The target is a threonyl-tRNA synthetase editing domain-containing protein from an unclassified Nocardia: MLILSLQCDTFEYAVKSPTAQAIDLDPGQLDVPNRFENCLFLLVSIDETDGIKQVTRAAKAIVKVVHATGVKQLIINGFAALSGHPADQHRAQEMLRLLGERLAEREPALPVEHMPFGWRKRWIMDVVAGLWAQRSIRT

We start from this 85-residue minibinder: GDLEITVGRFTRKIGVKAFLKLLKAIDAYSSGKPEVSTSLSDSKLTFTFSGEGDRNAIWRIEILTADWSLDEDEEFEIISVELRR

This is the structural model for those sequences.
Amino acid sequence: MLILSLQCDTFEYAVKSPTAQAIDLDPGQLDVPNRFENCLFLLVSIDETDGIKQVTRAAKAIVKVVHATGVKQLIINGFAALSGHPADQHRAQEMLRLLGERLAEREPALPVEHMPFGWRKRWIMDVVAGLWAQRSIRT
Amino acid sequence: GDLEITVGRFTRKIGVKAFLKLLKAIDAYSSGKPEVSTSLSDSKLTFTFSGEGDRNAIWRIEILTADWSLDEDEEFEIISVELRR
Repeated sequence: MLILSLQCDTFEYAVKSPTAQAIDLDPGQLDVPNRFENCLFLLVSIDETDGIKQVTRAAKAIVKVVHATGVKQLIINGFAALSGHPADQHRAQEMLRLLGERLAEREPALPVEHMPFGWRKRWIMDVVAGLWAQRSIRT
Repeated sequence: GDLEITVGRFTRKIGVKAFLKLLKAIDAYSSGKPEVSTSLSDSKLTFTFSGEGDRNAIWRIEILTADWSLDEDEEFEIISVELRR
């Protein structure tokens, strides 16, 4: 599992259009801005061989970044392009859901936003400076 | 020395590798590292850094992107890159 972690002062996304792997969405969600503050934006690539062990290790590593940065929000976006051998869409969705569950178990007071899988988005991200602001996590 | 940053609106489709270079360039600027170059022209993204950087920098990046696709090349349409602080 490969994760790019970006500490953002603010983050906004809007859902634009589906890919072939897009989940079903309510049409009322299209082009609606979703705004967050003091957040960690997570680009998560699931490898075809990833399982519960990789997810558990990733959750632990993300919590370390949370504690180092003091963010108040997590945002998970599935992202195939960091992996040389990405999982299929169904396995990727299952591993992303499990990652969110492990994060909620470790940090119950920390909201986790799942961006809609397989949809093209517009992002506006205010990326901050700092030792922990941009991190790569490999499990 | 001087750190030059080209900022503004530009519509360019870039691959994931160029996007990661953009993130490294803004990280280097924020870390005070001199002379980092990432180009944006016909087929490249360029940031020319001159000076000492700014450890309090906040970079606003507006992007149109794909999420998860097994059948399409990942493309990032960079809409703007702005130094806010």

At the site, the binder's second strand pairs, backbone to backbone, with the target strand running from Lys121 to Val127. The binder's first helix lies alongside, and the loop after its second strand reaches toward target Phe79 and Phe117. Every structure and every verdict on binding here comes from prediction, not measurement. We compare each design with the best so far, the incumbent, and carry substitutions forward only when they improve on it.

The first design puts glutamate in place of Val16, arginine in place of Ile63 and serine in place of Ala66. Helical Val16 touches target Phe79 and Ala81; on the strand, Ile63 pairs with target Trp123 and Ala66 meets target Arg120. In simulations, this variant binds far less favorably, with no reliable pose. New charges in nonpolar surroundings may be responsible, but we cannot separate the substitutions.

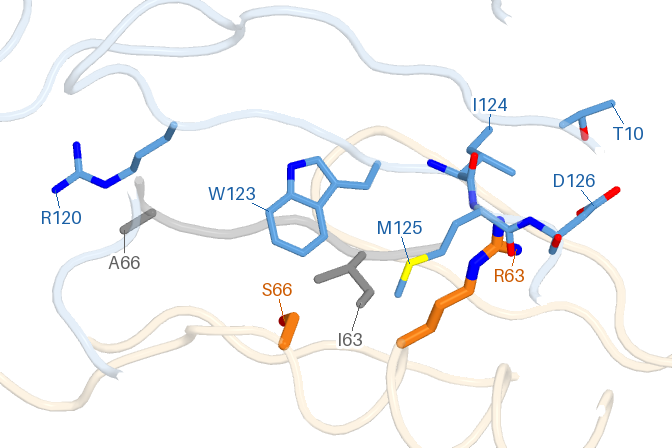
Arginine at 63 and serine at 66 are overlaid on the earlier pose near target Arg120 and Trp123, with old side chains gray, new ones orange and target residues blue. The close-ups each come from a single predicted structure, whose polar contacts are dashed; the description keeps to bonds found in a majority of the models.

Next comes leucine in place of Glu62, a strand residue that touches target Ile124 and forms a salt bridge with target Arg122. In the model, this renders the binder much less sticky. Its placement becomes uncertain, suggesting that an acid suits this spot beside the arginine.

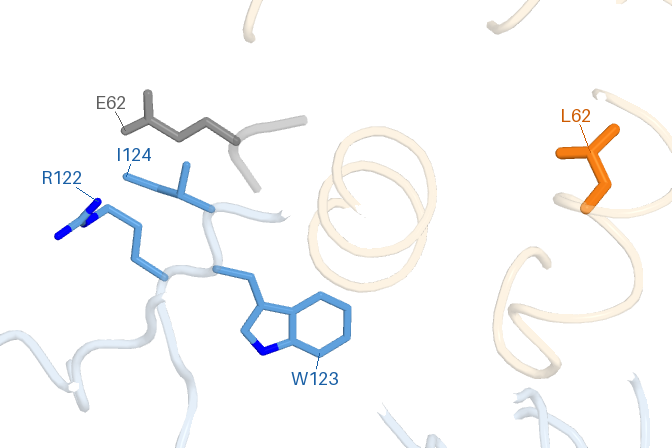
Leucine at 62 is overlaid on the earlier pose beside target Arg122 and Ile124.

On the helix, we try phenylalanine in place of Ser30, which rests against target Ala129. Placed in the incumbent, it leaves predicted binding about where it was. The ring reaches target Val127, Val128 and Ala129, but binder Leu20, Ile26 and Asp27 lose contacts, perhaps cancelling the gain.

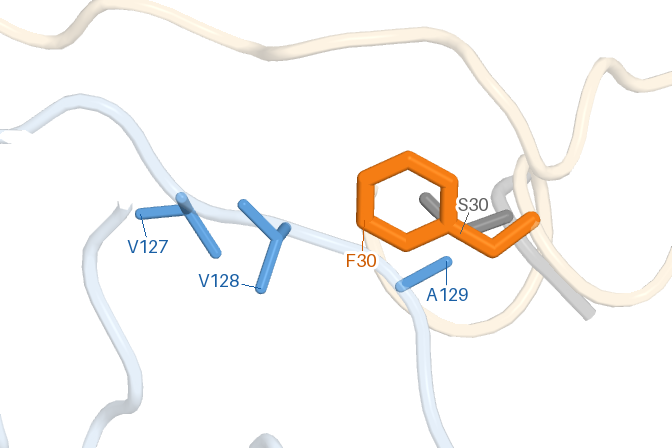
Phenylalanine at 30 is shown with target Val127, Val128 and Ala129.

Now the binder is modified with proline in place of Glu75, a loop residue with no steady target contact. Predicted affinity rises, and this becomes the incumbent. The proline settles against target Phe79 and may stiffen the loop, apparently outweighing some lost helix contacts and the loss of binder Glu62's salt bridge. That bridge alone, then, may not explain the leucine result at 62.

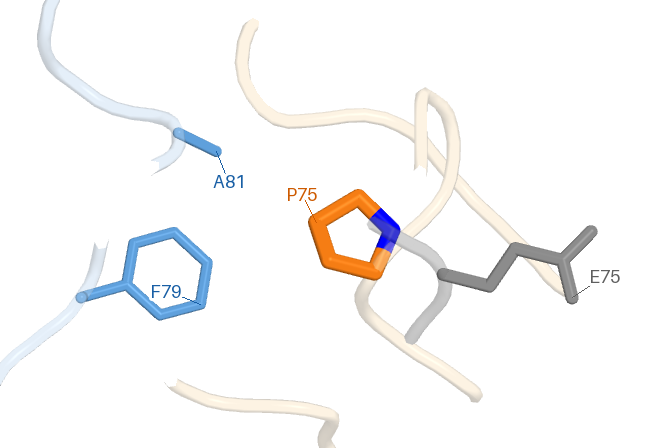
Proline at 75 is shown with target Phe79 and Ala81.

A quick look at methionine in place of Phe76, which touches target Phe79 and Trp123 from the third strand: it seems neutral in the model. Methionine keeps both partners, so a flexible nonpolar chain can apparently stand in for the ring.

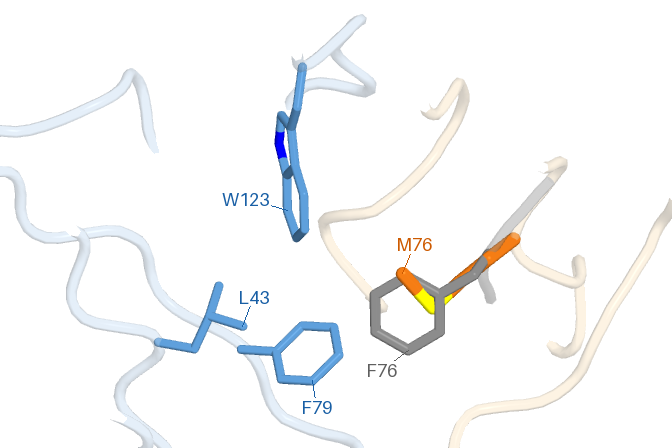
Methionine at 76 is shown with target Leu43, Phe79 and Trp123.

Consider leucine in place of Arg60, a strand residue that lies against target Ile124 and forms a salt bridge with target Asp126. The simulated variant binds far less favorably. No dependable complex emerges, plausibly because leucine cannot answer the aspartate's charge.

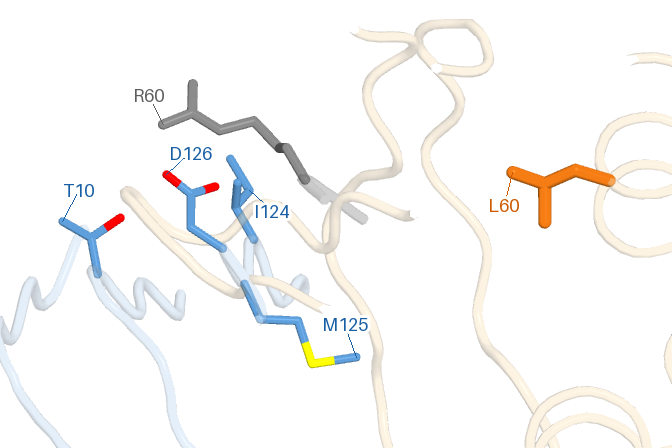
Leucine at 60 is overlaid on the earlier pose near target Ile124 and Asp126.

Another design combines tyrosine in place of Phe19, valine in place of Thr65 and aspartate in place of Trp68. Helical Phe19 touches target Met125, Thr65 pairs with target Lys121 and touches Trp123, and the loop's Trp68 spreads across target Gly78, Phe79, Ala80, Ala92 and Phe117. Together, the substitutions make the modelled binder much less sticky. Valine preserves threonine's contacts, tyrosine shifts to target Leu43, and aspartate retains only target Gly78 and Phe117. Losing the broad tryptophan ring is a likely cause, though it is not tested alone.

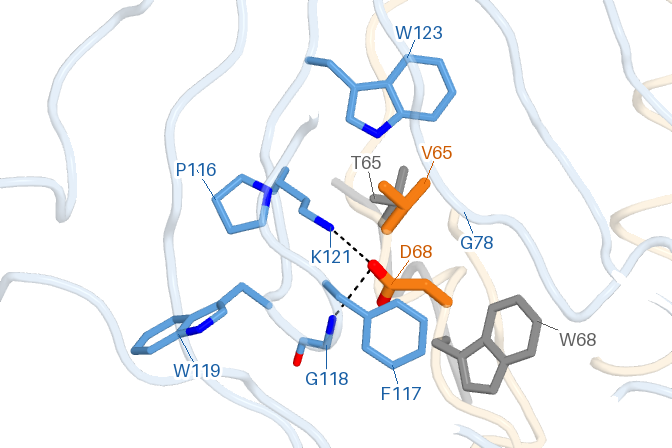
Aspartate at 68 and valine at 65 are shown with target Gly78, Phe117, Lys121 and Trp123.

Back on the helix, we have glutamine in place of Asp27, which only grazes target Gly130 and Gln134. In the incumbent, this leaves computed binding essentially unmoved. Glutamine also just brushes the surface, so neither side chain probably contributes much.

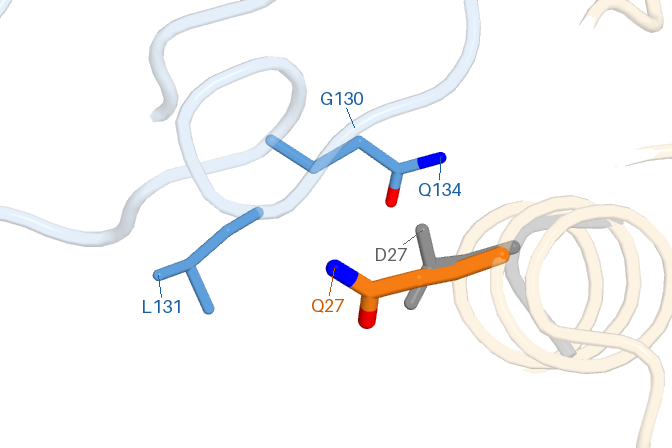
Glutamine at 27 is shown with target Gly130, Leu131 and Gln134.

The next modification is glutamine in place of Ser30, the helix residue against target Ala129. Predicted affinity rises sharply, and Gln30 joins Pro75 in the incumbent. Glutamine keeps that contact and hydrogen-bonds to the backbone of target Val127 and Val128. Phenylalanine reached the same residues without benefit, so the advantage likely lies in combining reach with a polar amide.

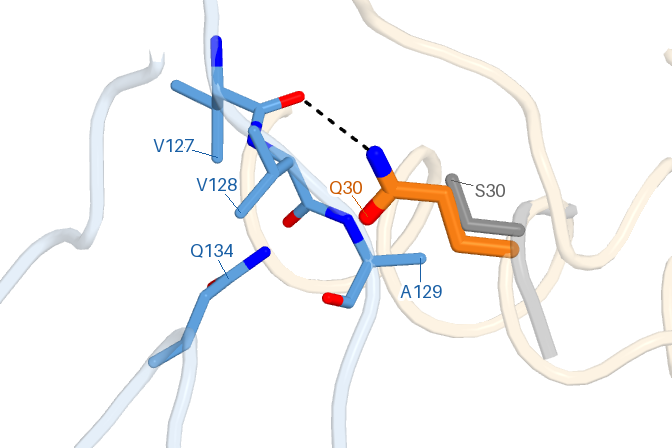
Glutamine at 30 is shown with target Val127, Val128 and Ala129.

Briefly, phenylalanine in place of Trp59, whose backbone pairs with target Val127: the prediction looks neutral. The pairing survives, presumably because it does not depend on which ring the strand carries.

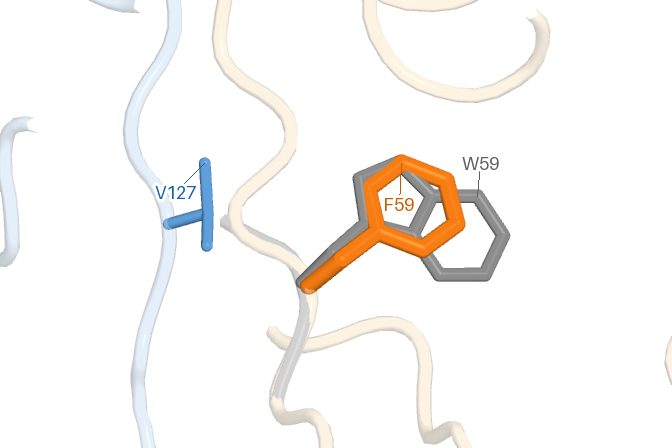
Phenylalanine at 59 is shown with target Val127.

Now take aspartate in place of Ala57, glutamine in place of Ile63 and leucine in place of Ala66. The loop's Ala57 skims target Val127 through Ala129, Ile63 pairs with and leans on target Trp123, and Ala66 touches target Arg120. In simulations, the variant binds far less favorably and has no trustworthy pose. Polarity at 63 or bulk at 66 could disturb the strand, but no single substitution can be blamed.

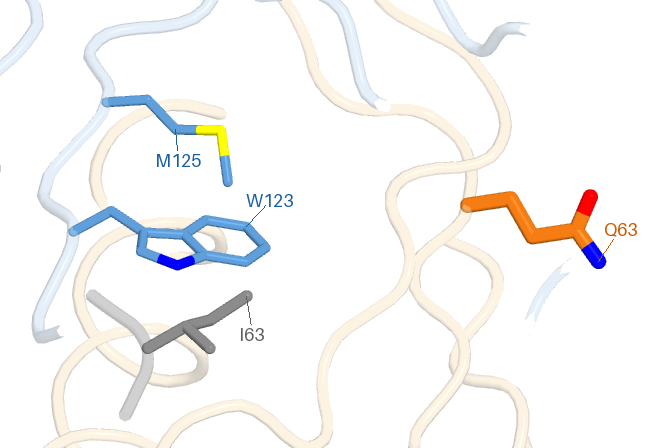
Glutamine at 63 is overlaid on the earlier pose near target Trp123 and Met125.

Then we have aspartate in place of Ala66 alone, where the strand's end meets target Arg120. This renders the binder much less sticky in the model. Despite their opposite charges, aspartate hardly reaches that arginine, and the binder's helix contacts rearrange. The position may need a small, uncharged side chain.

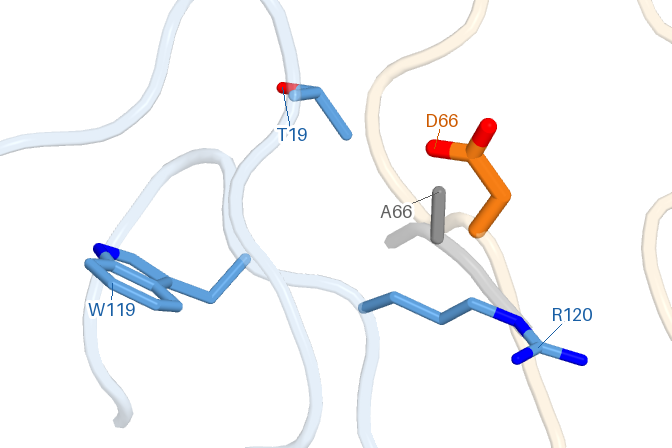
Aspartate at 66 is shown with target Thr19, Trp119 and Arg120.

The following design has aspartate in place of Ser43, valine in place of Ile63 and glutamate in place of Leu64. Ser43 sits in a loop without a steady partner, Ile63 lies against target Trp123, and Leu64 touches target Lys16 and Arg122. Placed in the incumbent, they shift predicted binding favorably, and all three are kept. Asp43 still has no steady partner, and Val63 preserves isoleucine's contacts. Glu64 retains leucine's while adding salt bridges to target Arg120 and Arg122, plus a backbone hydrogen bond to the former. Charge pairing is a plausible explanation, though glutamate is not tested separately.

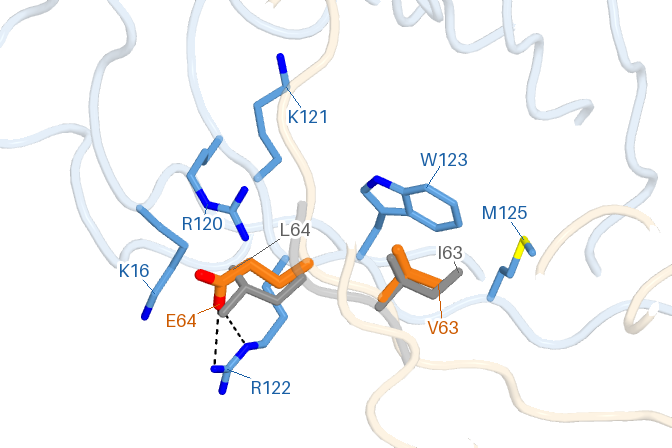
Glutamate at 64 and valine at 63 are shown with target Lys16, Arg120, Arg122 and Trp123.

The helix is next modified with asparagine in place of Phe19, which now nestles among target Leu43, Phe79, Trp123 and Met125. Predicted affinity falls steeply. The model cannot place the binder with confidence, probably because a small polar amide cannot fill this hydrophobic patch.

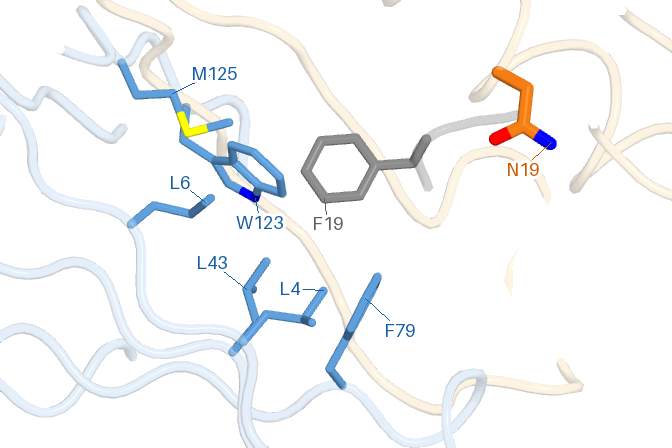
Asparagine at 19 is overlaid on the earlier pose among target Leu43, Phe79, Trp123 and Met125.

A quick pass on threonine in place of Leu23, a helix residue that touches target Leu6 and makes a backbone hydrogen bond to target Gln134: computed binding seems unchanged. The hydrogen bond stays, and binder Phe19 takes over the contact with target Leu6, which may compensate.

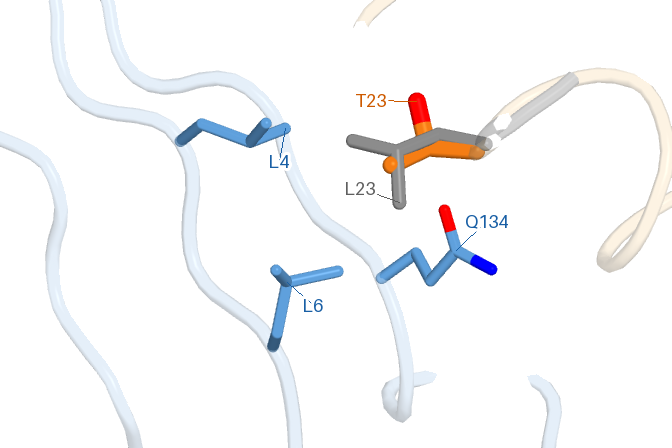
Threonine at 23 is shown with target Leu4, Leu6 and Gln134.

One turn along is valine in place of Ile26, which rests on target Val127. The simulated variant binds about as favorably as the incumbent. The shorter chain loses that contact and merely brushes target Gln134, suggesting the contact matters little.

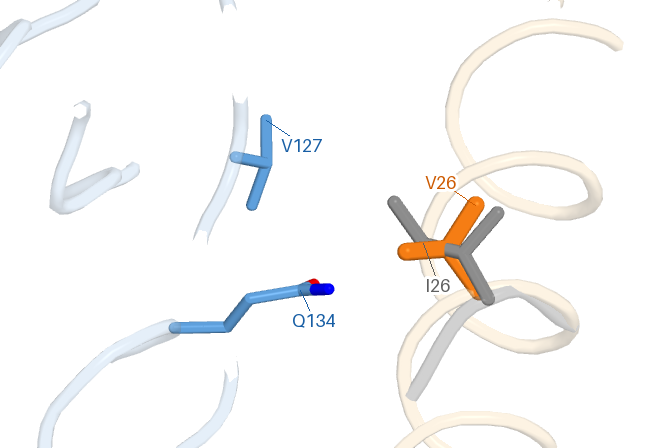
Valine at 26 is shown with target Val127 and Gln134.

Near the binder's tail, we try histidine in place of Arg84, which forms a salt bridge with target Asp126. The modelled binder is neither noticeably more nor less sticky. Histidine makes no steady contact; binder Arg60 may be partner enough for that aspartate.

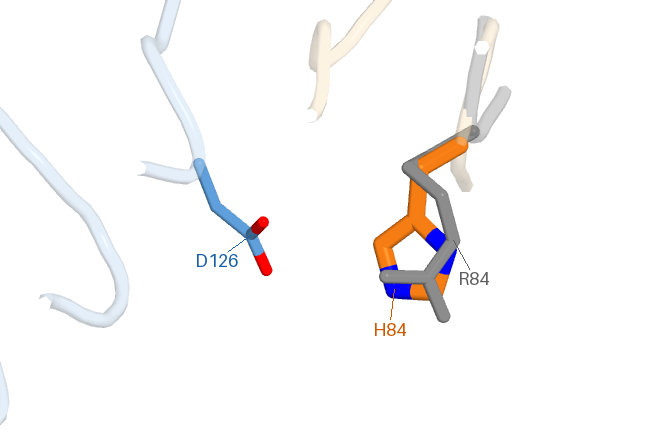
Histidine at 84 is shown with target Asp126.

The best design overall carries Gln30, Asp43, Val63, Glu64 and Pro75, and is predicted to bind far better than the start: GDLEITVGRFTRKIGVKAFLKLLKAIDAYQSGKPEVSTSLSDDKLTFTFSGEGDRNAIWRIEVETADWSLDEDEPFEIISVELRR

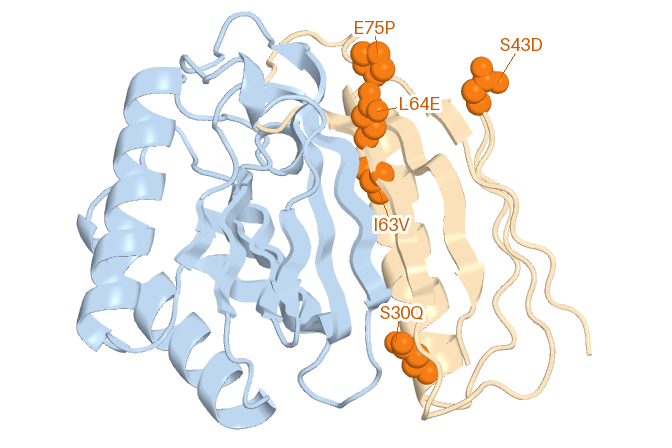
The whole final complex has the target in pale blue, the binder in pale orange and the side chains that differ from the start as orange spheres.

So what does this target want? The predictions favor a paired binder strand with complementary charges: arginine at 60 for target Asp126, glutamate at 62 for target Arg122, and probably glutamate at 64 for target Arg120 and Arg122. Around that strand, they favor phenylalanine at 19 in the hydrophobic patch, glutamine at 30 to reach the target's backbone, and proline at 75 in the loop. Tryptophan at 68 and a nonpolar, branched residue at 63 also look valuable, although that evidence comes from combined substitutions.

Binder positions 23, 26, 27, 59, 76 and 84 tolerate the replacements tried. What the predictions discourage is trading the charges at 60 or 62 for leucine, putting a small polar residue at 19, or replacing the alanine at 66 with an acid just because a target arginine lies nearby.